# Reshaping an antibody interface with thioredoxin

The surface this antibody Fv covers on thioredoxin runs from a loop with an exposed phenylalanine, across a neighboring strand, to the flanking helices.

Target sequence: MMVNEIKNSQQFEQQVLNSANPVFVDFWAECCGPCRSVSPVVEELSTEYDGKVDFVKINVDENGELAQKYSVFSIPTITIFKNGEVVSQKVGASTKESFKTMIDSALS

Starting design: VH: QVQLVQSGAEVRKPGASTKVSCKASGYTFTGAYYHWVRQAPGQGLEWMGIINPYNGVTTYAQKLQGRVTMTRDTSTSTVYMELSSLRSEDTAVYYCARGKGEGREDAYILGYWGQGTLVTVSS VL: QSVLTQPSSVSGTPGQRVTISCSGSSSNILFNDVNWYQQLPGTAPKLLIYGDNKRSSGVPDRFSGSKSGTSASLAISGLQSEDEADYYCAAYEALLRGLVFGGGTKLTVL

Co-folded model of the target and the binder:
């Protein structure tokens, strides 16, 4: 598994804000159908971009303050961080091809 | 089915506040997100913010941060928008809107709209 | 200047096909769905198209949406006089962490 779970603000700072790589962040929750359809796509991408992009997931019900800080109302929400800054965000589920385009854009 | 009924038109002076209500009926009140959108005379639509009526969490348009407050009363299935320090530029029709689906999955698709509330700010 | 750019007006005659463009950027339309709203004179907006190209309930199939890159388009075929309205595109804007609307397009049926 190459998708790390963020469980608190310290891990978020260390693994997302201070990462040397771009970070693909999956904001999700239990009992979310679209989240379940996205999860296997994110796992595939984490393998394909290993060493280039870090992949994490954040349960919004367990990290409410963090979700609120980044205005996450809809789930899933995909957010790409680069150098501690949000560079792109997709609200809702999407295709592997769309996520690849987001990631490739952040790498260019 | 889903119906959003807003409070009546208001006239306010500059510097005052206004509070507009939006009563929801139909399906579950706390099962969707609510938005406020305003439209100045002859102008386009401007998003003001979103509220989760289950827990009261909000996000506001950055332009309005500090002047807008959105609240809800789950016992009456009502959302509120309060705008303070009113200026003439705040003259607009204020709409409440509800997300298209149930739950957290279609929050930004405004499927249902109230009839609008004209707020006039004049000296 | 609107984040999403629409022409201020378009016109057509009954039976024609017209299109309304919506131009955005990588922070909105490129990765986020475009929705379209119709506002008839004196009324609240109504959801017309969501998810780039899906019609809302009760919307005739002569209304269609599409998206290519950072541009979206609403097409209306078989134009009718009751289609005369203002049309707004909307999308989630990541840089503002909220919803943005285009400036609106007034459609006139001649």
């Amino acid at each position: 598994m190459m998708v790390n779970e963020i469980k608190n603000s310290q891990q978020f700072e260390q693994q997302v804000l201070n990462s040397a790589n771009p970070v693909f962040v999956d904001f999700w929750a239990e009992c979310c159908g679209p989240c379940r359809s996205v999860s296997p796509v994110v796992e595939e991408l984490s393998t394909e971009y290993d060493g280039k992009v870090d992949f994490v997931k954040i349960n919004v019900d367990e990290n409410g303050e963090l979700a609120q800080k980044y205005s996450v109302f809809s789930i899933p929400t995909i957010t790409i961080f680069k150098n501690g800054e949000v560079v792109s965000q997709k609200v809702g589920a999407s295709t592997k091809e769309s996520f690849k385009t987001m990631i490739d854009s952040a790498l260019s | 089915q889903v119906q959003l009924v807003q409070s009546g038109a208001e006239v306010r002076k500059p510097g005052a506040s206004t509070k507009v209500s939006c009563k929801a009926s139909g399906y579950t009140f706390t099962g969707a997100y609510y938005h406020w959108v305003r439209q100045a005379p002859g102008q386009g639509l401007e998003w003001m913010g979103i509220i989760n009526p289950y827990n009261g969490v909000t996000t506001y348009a950055q332009k309005l941060q500090g002047r807008v407050t959105m609240t809800r009363d789950t016992s009456t299935s009502t959302v509120y928008m309060e705008l303070s320090s009113l200026r003439s530029e705040d003259t607009a029709v204020y709409y409440c809107a509800r997300g298209k689906g149930e739950g957290r999955e279609d929050a930004y698709i405004l499927g249902y709209w109230g009839q609008g509330t004209l707020v006039t700010v004049s000296s | 200047q609107s984040v999403l750019t629409q022409p201020s007006s378009v016109s057509g005659t009954p039976g024609q096909r017209v299109t309304i463009s919506c131009s955005g950027s990588s922070s909105n339309i490129l990765f986020n769905d475009v929705n379209w709203y119709q506002q008839l004179p004196g009324t609240a907006p109504k959801l017309l198209i969501y998810g780039d190209n899906k019609r809302s309930s009760g919307v005739p199939d002569r209304f269609s949406g599409s998206k290519s890159g950072t541009s979206a388009s609403l097409a209306i075929s078989g134009l009718q006089s009751e289609d005369e309205a203002d049309y707004y595109c909307a999308a989630y804007e990541a840089l503002l962490r909220g919803l943005v609307f285009g400036g609106g397009t007034k459609l006139t049926v001649l």

HC and LC mark the antibody's heavy and light chains, each numbered sequentially. All structures here are modeled, so read every effect on binding as a prediction, not a measurement.

## HC T59H

What does histidine do at this CDR-H2 position? It is predicted to improve binding. HC Thr59 hydrogen bonds to target Ser71 and touches Phe73, while histidine keeps only the Phe73 contact. Its ring may pack well enough to outweigh the lost bond. This candidate becomes the parent sequence, the basis for further changes.

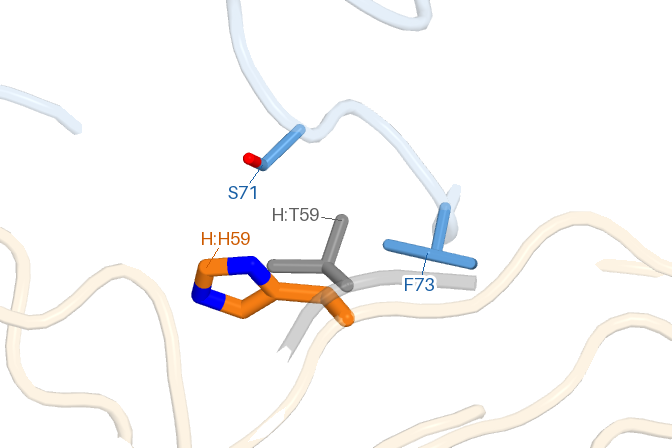
HC T59H beside target Ser71 and Phe73, with the old side chain gray, the new one orange and target residues blue. In every panel, a dashed line is a polar contact in that particular model; the description keeps to bonds found in a majority of the models.

## HC Y33H

How does a smaller ring fare in CDR-H1? It ranks better and joins the parent sequence. Tyrosine and histidine both lie against target Phe73 and hydrogen bond to its backbone, so the contacts do not explain the gain.

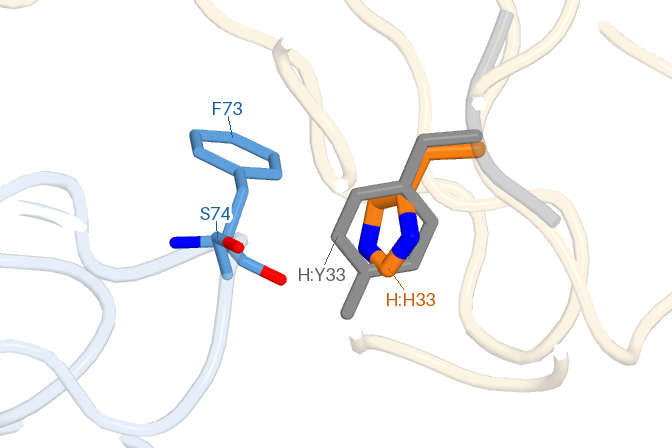
HC Y33H beside target Phe73 and Ser74.

## HC N52E + HC V57R + LC E93D

What about two new charges in CDR-H2 and a shorter acid in CDR-L3? Together they are predicted to boost binding, and all are carried forward.

HC Arg57 keeps valine's contacts with target Gln68 and Phe73, adding hydrogen bonds to Gln68 and the Val72 backbone. HC Asp106 also gains a backbone hydrogen bond to target Ser74. HC Glu52 touches Phe73 as asparagine does, and LC position 93 has no stable contact either way. Arginine's reach plausibly helps, but this candidate cannot separate the changes.

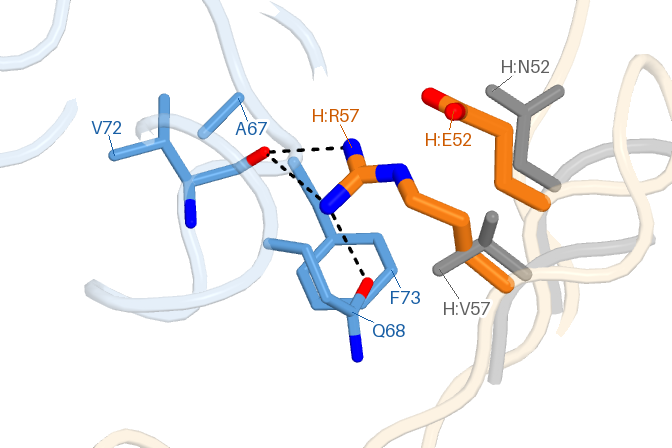
HC V57R and HC N52E near target Gln68, Val72 and Phe73.

## HC R57V + HC H59T + HC K100L

What if two CDR-H2 positions revert while CDR-H3 gains a leucine? The candidate ranks far worse. Valine cannot make arginine's hydrogen bonds, threonine gives up histidine's contact with target Ser71, present in the parent sequence by now, and CDR-H3 loses contacts with target Ser74. HC position 100 makes no lasting contact as either residue. No single change can be blamed.

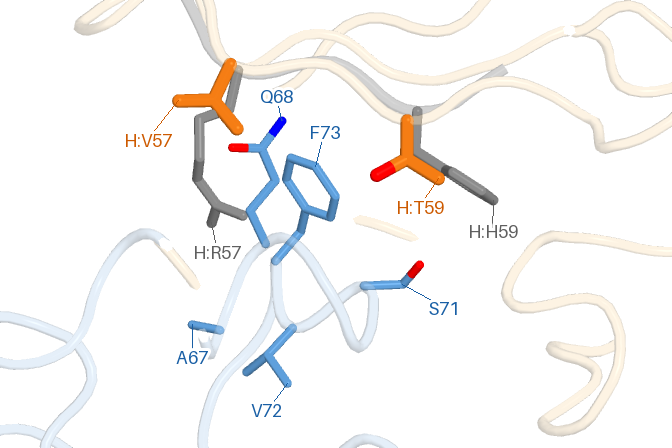
HC R57V and HC H59T near target Gln68, Ser71, Val72 and Phe73.

## HC H59T

And the threonine reversion alone? It is predicted to impair binding. Threonine finds a hydrogen bond to the target's Gln68 backbone but leaves Ser71, and HC Arg57 loses its hold on target Val72 and Phe73. Histidine may help position its neighbor.

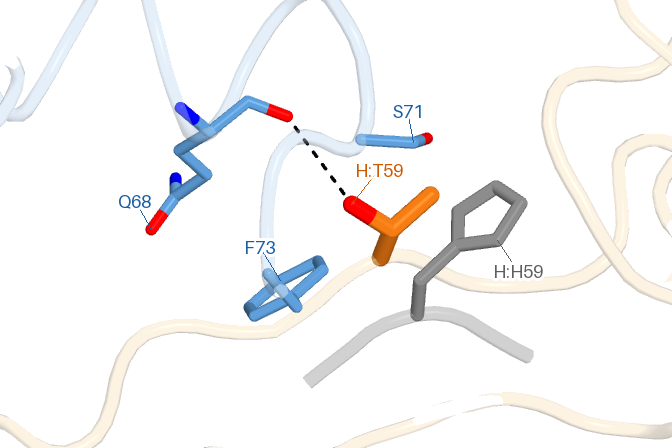
HC H59T beside target Gln68, Ser71 and Phe73.

## HC I50V + HC T58S + LC N32A

What follows from trimming side chains in CDR-H2 and CDR-L1? Predicted binding diminishes sharply. In the parent sequence, HC Ile50 meets target Phe73, HC Thr58 only grazes the surface, and LC Asn32 hydrogen bonds to the backbone of target Gln89 and Val91. Alanine's side chain cannot make those bonds, but the candidate has no reliable modeled placement, leaving the cause uncertain.

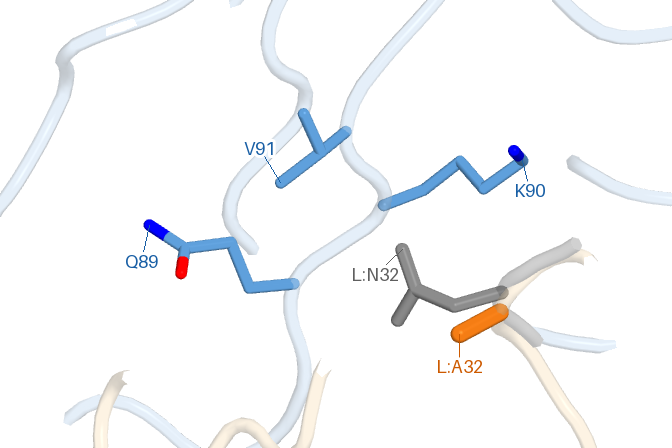
LC N32A beside target Gln89, Lys90 and Val91.

## HC E52D

Does the length of this CDR-H2 acid matter? The shorter one ranks worse. Aspartate still touches target Phe73, but HC Arg57 trades packing against target Gln68 for a bond to the Ala67 backbone, and HC Asp106 loses its bond to target Ser74. The cost may therefore be indirect.

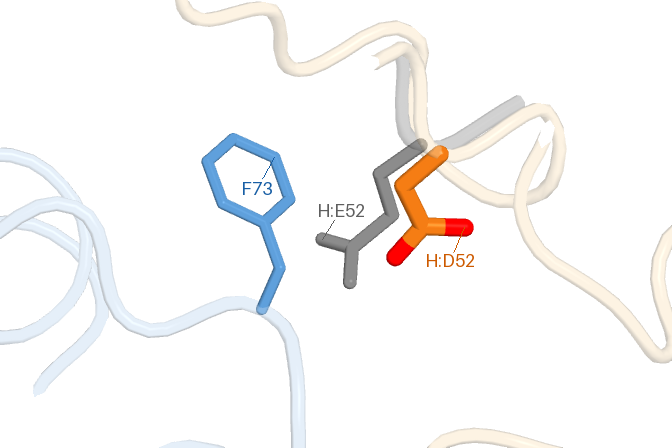
HC E52D beside target Phe73.

## HC I50L

How does leucine compare with its isomer in CDR-H2? It is predicted to diminish binding. Both contact target Phe73, but with leucine, HC Arg57 loses its bond to the target's Val72 backbone. Moving the branch point may disturb the fit around the ring.

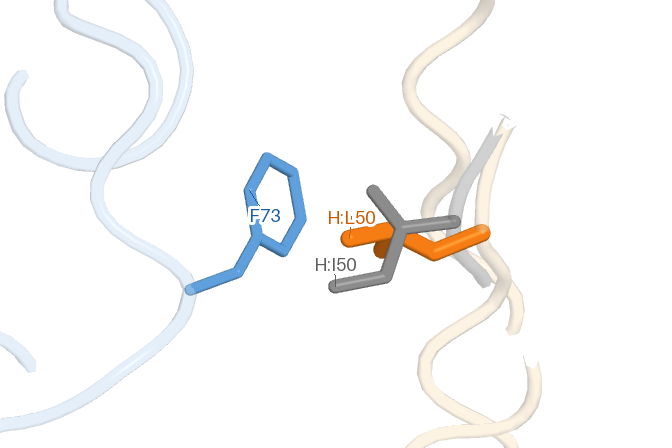
HC I50L beside target Phe73.

## LC N32Y

What does an aromatic side chain do here in CDR-L1? It ranks far worse, and the complex cannot be modeled with confidence. Tyrosine is probably too bulky to sit where asparagine's small amide bonds to the target strand.

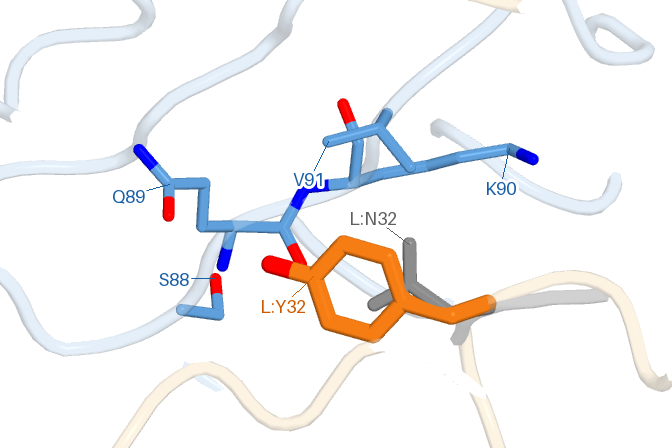
LC N32Y, overlaid on the parent sequence's pose, beside target Gln89, Lys90 and Val91.

## HC R57K

What happens when one positive charge replaces another in CDR-H2? Lysine is predicted to impair binding greatly. It touches target Gln68 and bonds to the Gly64 backbone, but lacks arginine's Phe73 contact and its bonds to Gln68 and Val72. Charge alone seems insufficient: arginine's flat guanidinium group can pack while donating hydrogen bonds in several directions.

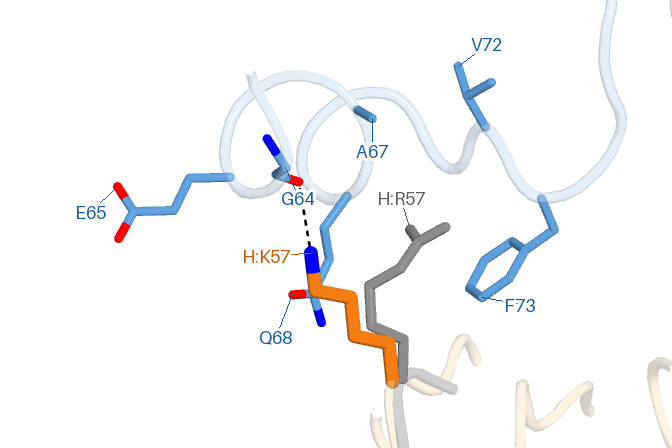
HC R57K near target Gly64, Gln68, Val72 and Phe73.

## HC R57Y + HC R104L + LC F31M

How do changes across CDR-H2, CDR-H3 and CDR-L1 combine? They rank far worse. HC Tyr57 keeps arginine's packing without its hydrogen bonds. HC Leu104 still holds target Ile75 but forfeits the salt bridge to Asp61, and LC Met31 exchanges target Ser88 for Lys90. The lost polar interactions are likely contributors, though their shares are unknown.

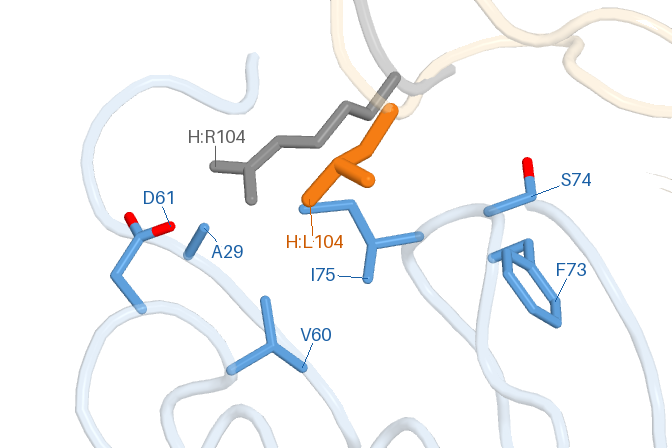
HC R104L near target Asp61, Ser74 and Ile75.

## LC N32I

What about a nonpolar residue close to asparagine's size? Binding is predicted to diminish steeply. Isoleucine rests against target Gln89 without the backbone hydrogen bonds, and LC Tyr92 loses its own bond to Gln89. This suggests the position needs polarity as well as compactness.

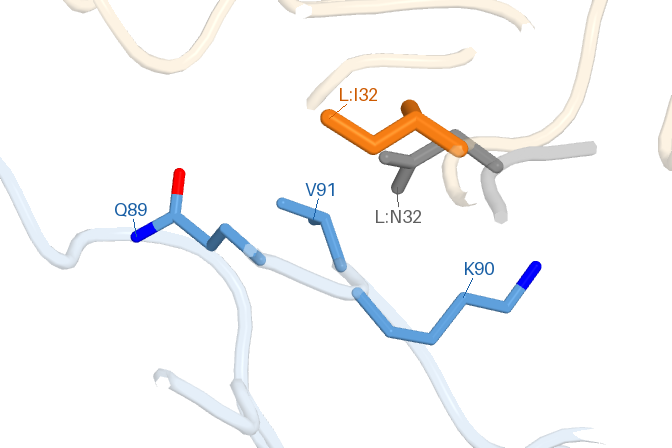
LC N32I beside target Gln89, Lys90 and Val91.

## LC F31E

What if an acid replaces the neighboring CDR-L1 ring? Predicted binding is about unchanged, and the parent sequence keeps phenylalanine. The ring lies against target Ser88, Thr101 and Met102. Glutamate retains the Met102 contact and hydrogen bonds to Ser88, perhaps offsetting the lost packing.

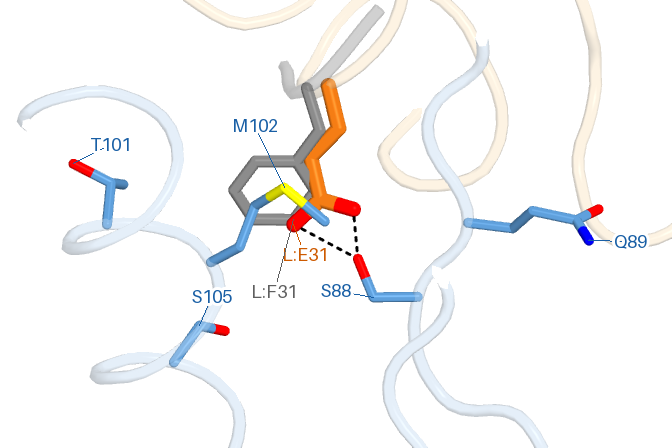
LC F31E near target Ser88, Thr101 and Met102.

## HC I50F

How does a larger hydrophobic residue fare in CDR-H2? This candidate ranks worse. Like isoleucine, phenylalanine meets target Phe73, but HC His33 and HC Glu52 lose contact with that ring, which suggests crowding.

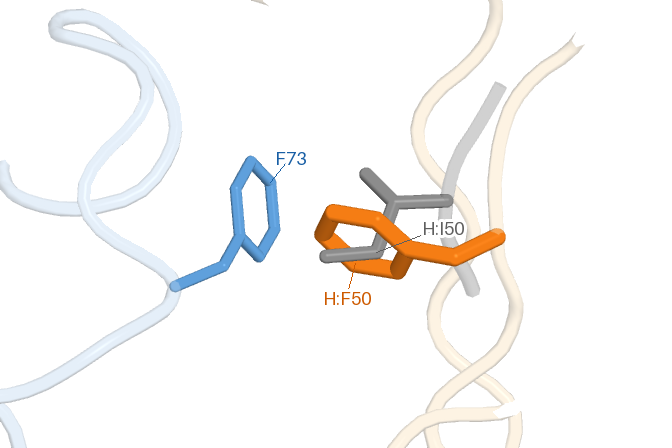
HC I50F beside target Phe73.

## What thioredoxin asks of a binder

The best design carries HC Y33H + HC N52E + HC V57R + HC T59H + LC E93D. It ranks far better than the start, with a confidently modeled interface.

Final design: VH: QVQLVQSGAEVRKPGASTKVSCKASGYTFTGAHYHWVRQAPGQGLEWMGIIEPYNGRTHYAQKLQGRVTMTRDTSTSTVYMELSSLRSEDTAVYYCARGKGEGREDAYILGYWGQGTLVTVSS VL: QSVLTQPSSVSGTPGQRVTISCSGSSSNILFNDVNWYQQLPGTAPKLLIYGDNKRSSGVPDRFSGSKSGTSASLAISGLQSEDEADYYCAAYDALLRGLVFGGGTKLTVL

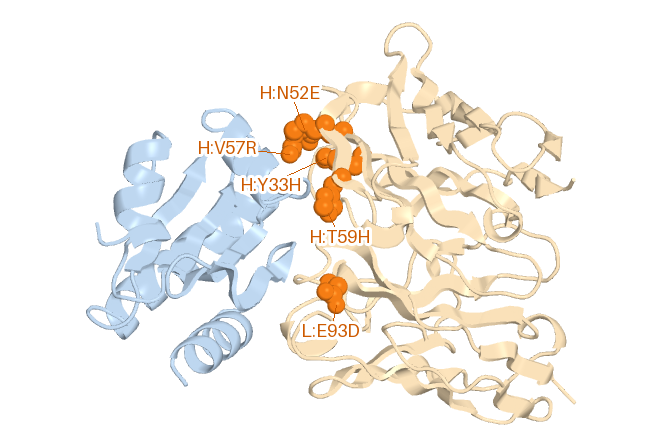
The whole complex, with thioredoxin pale blue, the antibody pale orange and side chains that differ from the start as orange spheres.

The predictions favor a close fit around target Phe73: histidines at HC 33 and 59, isoleucine at HC 50, and glutamate over aspartate at HC 52. At HC 57 they favor arginine, which combines packing with bonds to target Gln68 and Val72. Along the target strand, they favor the small amide of LC Asn32 bonding to the Gln89 and Val91 backbone.

The modeled interface also retains salt bridges from HC Arg104 to target Asp61 and from LC Asp33 to target Lys90, though neither is tested alone. LC 31 accepts either phenylalanine or glutamate. The changes to avoid, by these predictions, are leucine or phenylalanine at HC 50, lysine at HC 57, and bulky or nonpolar residues at LC 32.